Client: The target is a VOC family protein from Gammaproteobacteria: MRTDTMLFARDVVATSRWYQDFLGMQSGHGGSEFEMLMDGDTLLLELHEIDADHNHGVSTTTPLGHGVLVFVHVDDPRAALGRARELGIEVLSDLQYNEQANMTEFTVRDPNGYAICICKSHWT

The starting antibody Fv, numbered sequentially along each chain, is: VH: EVQLVESGGGLVKPGGSLKLSCAASGFTFSKRSMSWVRQTPEKRLEWVAMILFVGNRKYYPDSVKGRFTISRDNAKNTLYLQMSSLRSEDTAMYYCARKIGQRTFDYWGQGTLVTVSA VL: DIQMTQSPASQSASLGESVTITCLASQTIDDFLAWYQQKPGKSPQLLIYAASKLLDGVPSRFSGSGSGTKFSFKISSLQAEDFVSYYCQQSYSDTLTFGGGTKLEIK

Consultant: Structures and binding outcomes alike are in silico predictions here, not measurements.

Client: Does the VL Y92N variant bind the target less well than the starting design?

Consultant: Yes, far less well, by prediction. This CDR-L3 tyrosine rests against target S32 and hydrogen-bonds to it through its backbone. With asparagine, no reliable complex emerges, suggesting that the large ring matters.

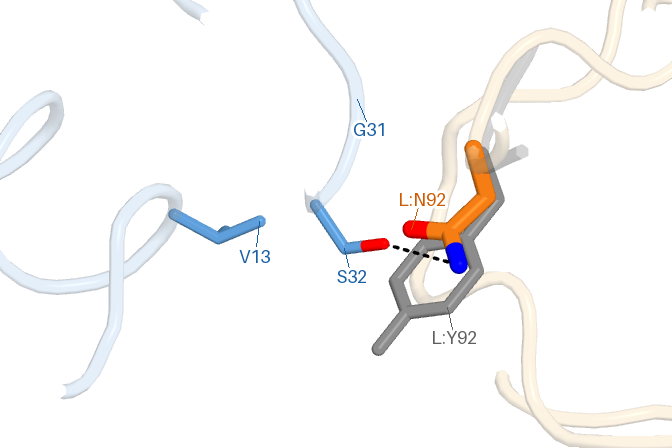
VL Y92N near target V13, G31 and S32, with the old side chain gray, the new one orange and target residues blue. Dashes in these pictures mark polar contacts in a single prediction; some don't hold up in repeat predictions, and the text doesn't count them.

Client: Is combining VH G101P, VH Q102E and VL D30K bad news for binding?

Consultant: Neither good nor bad, as modelled. In CDR-H3, previously grazing positions engage: proline meets target S27, and glutamate forms a backbone hydrogen bond with target H29. VL position 30 trades a salt bridge with target R17 for one with target D11. The starting design remains the running best.

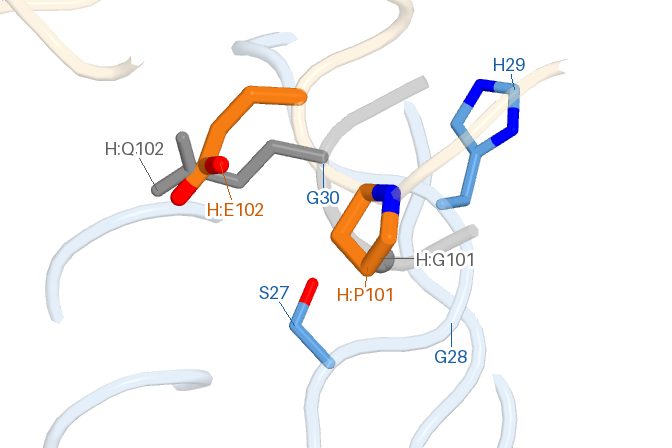
VH G101P and Q102E near target S27, G28, H29 and G30.

Client: Is binding diminished in the VH K31S variant?

Consultant: Yes, predicted binding is diminished. The CDR-H1 lysine lies against target D41, whereas serine yields no dependable pose. It probably lacks the reach and charge that suit an aspartate.

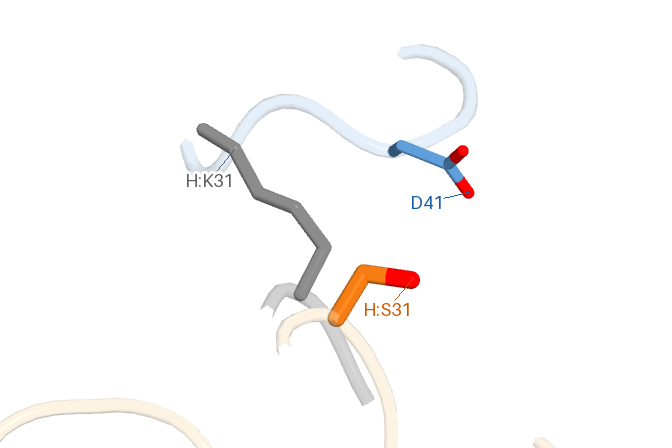
VH K31S near target D41.

Client: Tell me whether VH R103K affects binding.

Consultant: It seems to: predicted binding improves greatly, making this the running best. The CDR-H3 lysine keeps arginine's packing on target H29 and its bonds to the target's H29 and G30 backbone, but drops another hydrogen bond to H29. VL D94 now bonds to that histidine, and VH V54 meets target L43. The slimmer side chain may let its neighbours settle better.

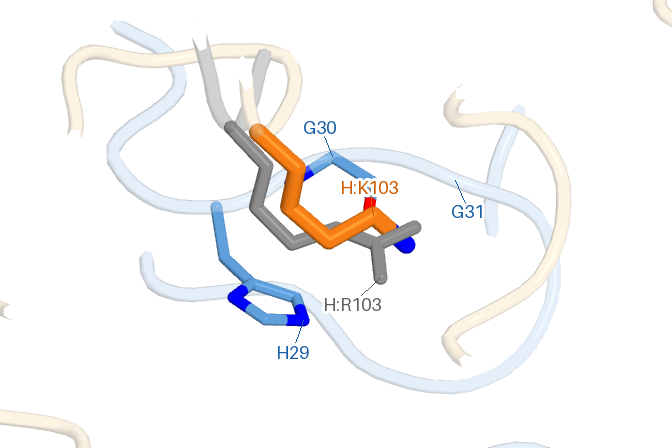
VH R103K near target H29, G30 and G31.

Client: With VH Y59R, VH K99R and VL F32P, is binding weaker than in the running best?

Consultant: Yes, the prediction is far weaker, with no trustworthy pose. Beforehand, VH Y59 only brushes target F34, VH K99 bonds to target G28's backbone, and VL F32 covers target V13, G30 and G31. Losing that aromatic cover could hurt, but this step cannot single out a mutation.

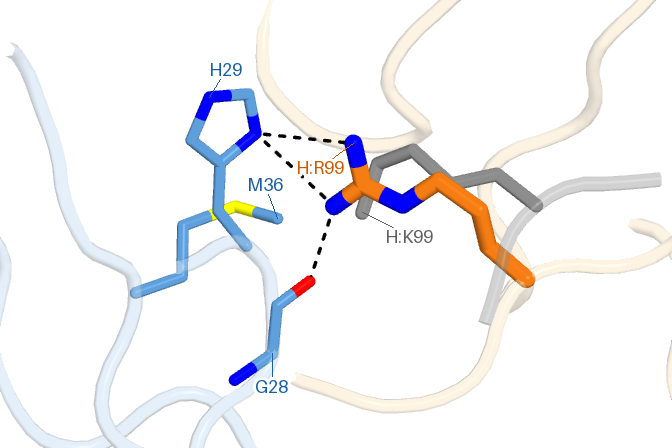
VH K99R near target G28, H29 and M36.

Client: Are VH G101P, VL S91H and VL S93K together bad news?

Consultant: No, they are predicted good news, and all three join the running best. Proline, where glycine hardly touches, sits against target G28 and takes over VH Q102's backbone bond to target H29, perhaps stiffening the loop. In CDR-L3, lysine turns a glancing contact with acidic target E33 into packing, while histidine, like serine, just skims target G31. The credit belongs to the set.

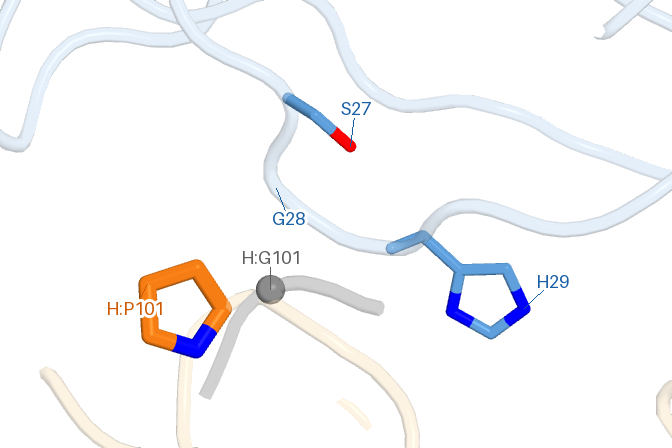
VH G101P near target S27, G28 and H29.

Client: Does VH K31I diminish binding?

Consultant: Yes, in the model. Isoleucine still touches target D41 but loses the salt bridge that lysine makes in the running best. Taken with serine, this points to a need for positive charge.

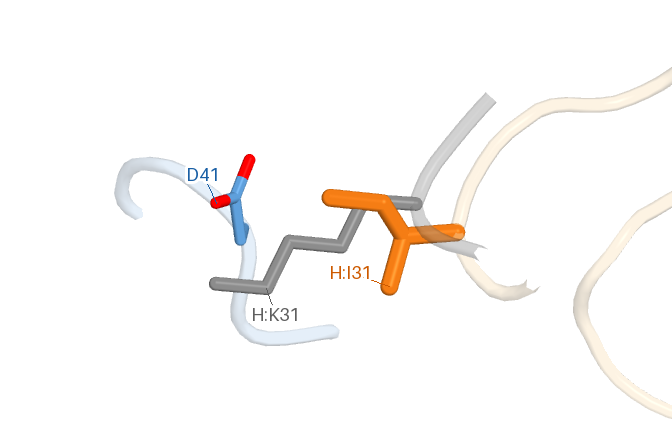
VH K31I near target D41.

Client: Tell me whether VH G55R makes a difference.

Consultant: It seems to: computed binding improves, and the mutation is carried forward. This CDR-H2 glycine has no lasting contact, while arginine forms salt bridges with target D4 and E46. VH R57 gives up its own bridge to E46, but engaging both acids apparently outweighs that.

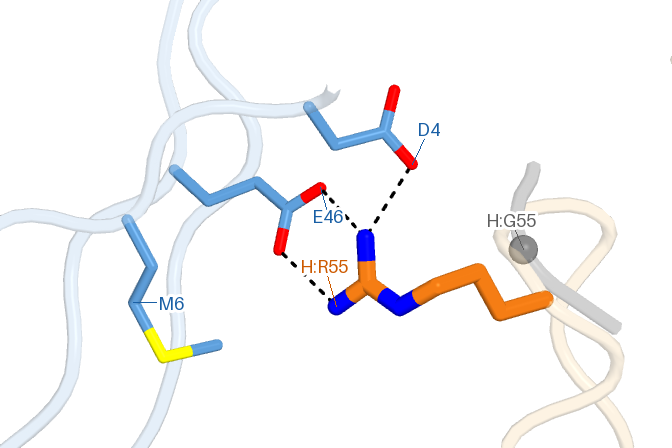
VH G55R near target D4, M6 and E46.

Client: Does the VL F32W variant bind less well than the running best?

Consultant: Yes, it is expected to. Both rings cover target V13, G30 and G31, but with tryptophan, VL D30 loses its bridge to target R17. The bulkier ring may fit less comfortably and displace CDR-L1.

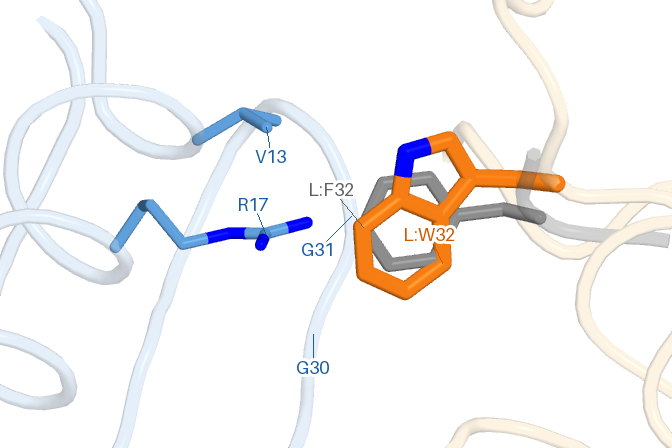
VL F32W near target V13, R17, G30 and G31.

Client: Is the combination of VH L52F, VL D30N and VL D31E bad news?

Consultant: Yes, the forecast is weaker binding. Phenylalanine keeps leucine's contacts with target H29 and F34, but both CDR-L1 bridges to target R17 vanish: asparagine merely grazes target V13, and glutamate finds no stable partner. Leaving R17 without either bridge is a plausible cause, though no mutation is isolated.

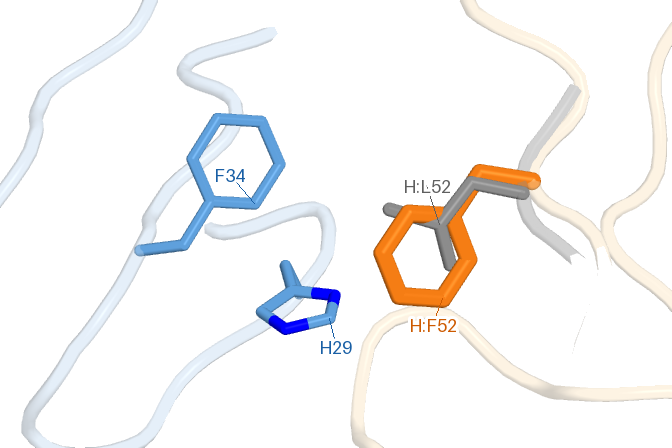
VH L52F near target H29 and F34.

Client: Is binding diminished with VH F53L, R55V and P101I?

Consultant: Yes, according to the model. Leucine loses phenylalanine's packing on target M36 and M38. Valine replaces arginine's two salt bridges with packing on target F34, M36 and E46. Isoleucine loses proline's hold on target G28 and H29, although VH Q102 gains contacts along that loop. The added packing apparently cannot offset the losses.

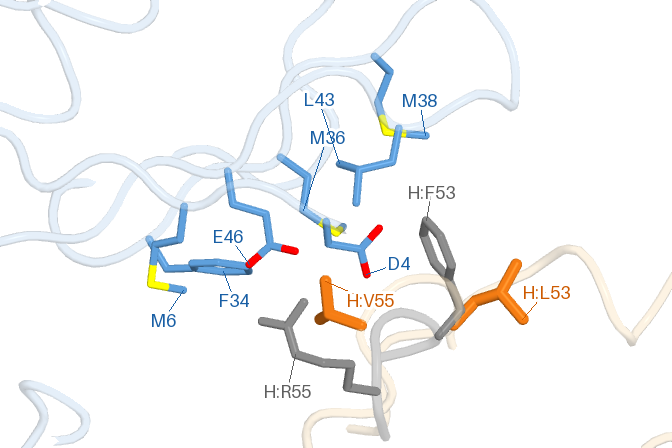
VH R55V and F53L near target D4, M6, F34, M36, M38, L43 and E46.

Client: Tell me whether VL Y92W affects binding.

Consultant: It doesn't appear to in the predictions, so tyrosine stays. Tryptophan preserves the packing and backbone bonds with target S32 and also reaches target V13. Given the asparagine result, a large aromatic ring seems to be what counts.

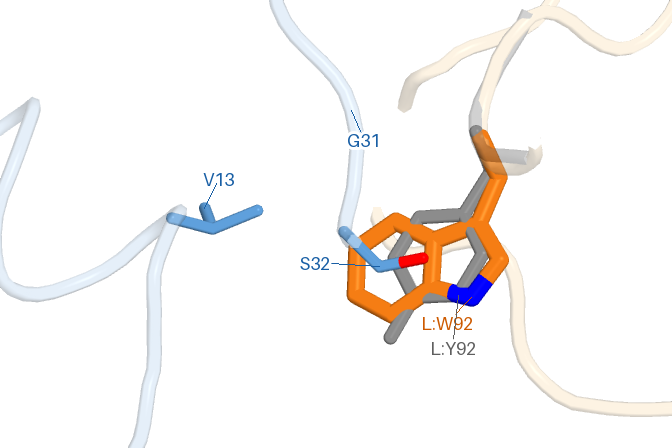
VL Y92W near target V13, G31 and S32.

Client: Does VL D30T bind less well than the running best?

Consultant: No, about as well, by computation. Threonine gives up the bridge to target R17 and holds no contact. That bridge looks dispensable, perhaps because VL D31 also pairs with R17, so its loss alone hardly explains the VL F32W result.

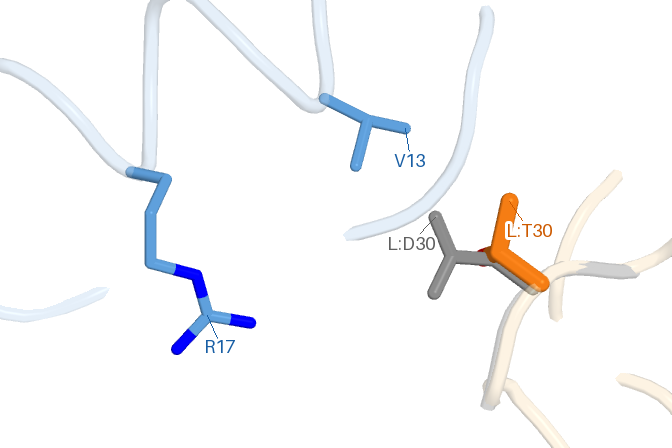
VL D30T near target V13 and R17.

Client: Is VH F53L by itself bad news?

Consultant: Neither good nor bad, as predicted, although packing on target M36 and M38 disappears. The contacts don't explain this tolerance, but it shifts suspicion for the earlier setback toward VH R55V and P101I.

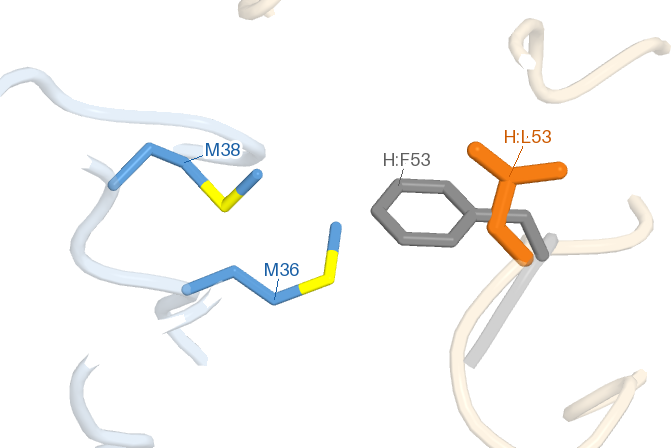
VH F53L near target M36 and M38.

Client: Is binding diminished by VH R57K?

Consultant: No, modelled binding is essentially undiminished. Arginine lies against target F34, while lysine only brushes target F34 and H48, so this CDR-H2 contact probably contributes little.

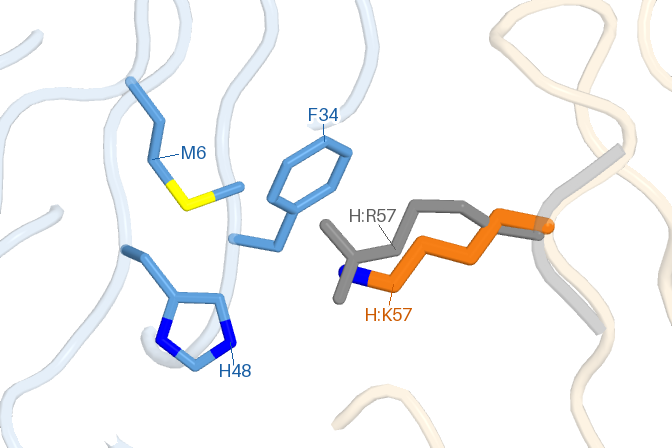
VH R57K near target M6, F34 and H48.

Client: Tell me whether VL D30E changes binding.

Consultant: Not appreciably, in the model. Glutamate loses the bridge to target R17, meets target V13 and approaches the like-charged target D11. Again the position looks tolerant, and the running best stands.

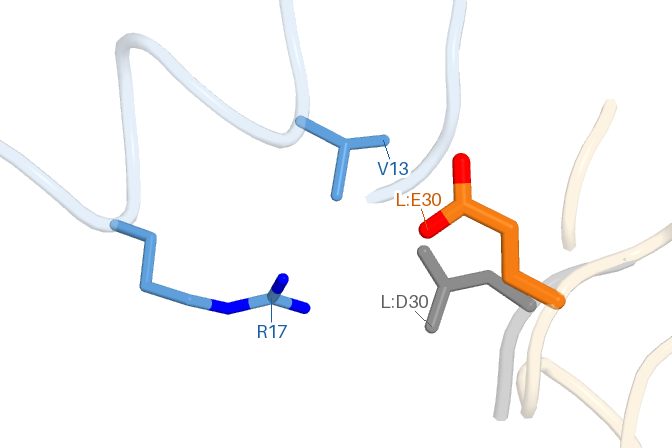
VL D30E near target V13 and R17.

Client: Which design is best overall?

Consultant: The one carrying VH G55R, G101P and R103K with VL S91H and S93K. It has a confidently modelled interface and is predicted to bind far better than the start: VH: EVQLVESGGGLVKPGGSLKLSCAASGFTFSKRSMSWVRQTPEKRLEWVAMILFVRNRKYYPDSVKGRFTISRDNAKNTLYLQMSSLRSEDTAMYYCARKIPQKTFDYWGQGTLVTVSA VL: DIQMTQSPASQSASLGESVTITCLASQTIDDFLAWYQQKPGKSPQLLIYAASKLLDGVPSRFSGSGSGTKFSFKISSLQAEDFVSYYCQQHYKDTLTFGGGTKLEIK

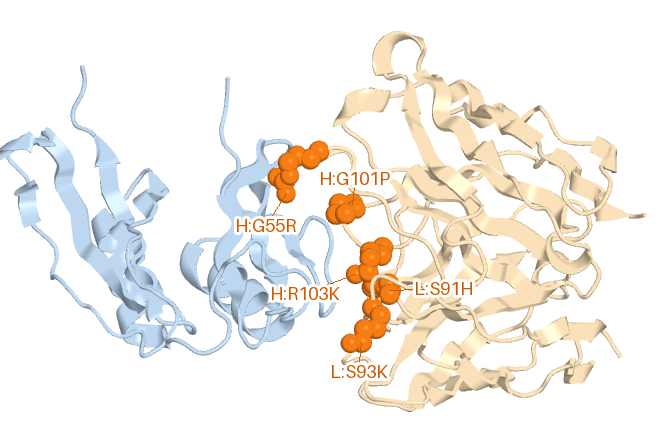
The whole final complex, with the target pale blue, the binder pale orange and side chains that differ from the start as orange spheres.

Client: What does this target want from a binder?

Consultant: The predictions favor positive charges facing its acids: VH K31 at target D41, and VH R55 at target D4 and E46. Along the target's loop from G28 to E33, they favor lysine over arginine at VH 103, a large aromatic at VL 92 and phenylalanine at VL 32. VH P101, VL H91 and VL K93 are supported only as a group. VH 53, VH 57 and VL 30 tolerate the single mutations tried.

They argue against uncharged residues at VH 31, a small polar residue at VL 92, extra bulk at VL 32 and, more tentatively, removing both salt bridges to target R17.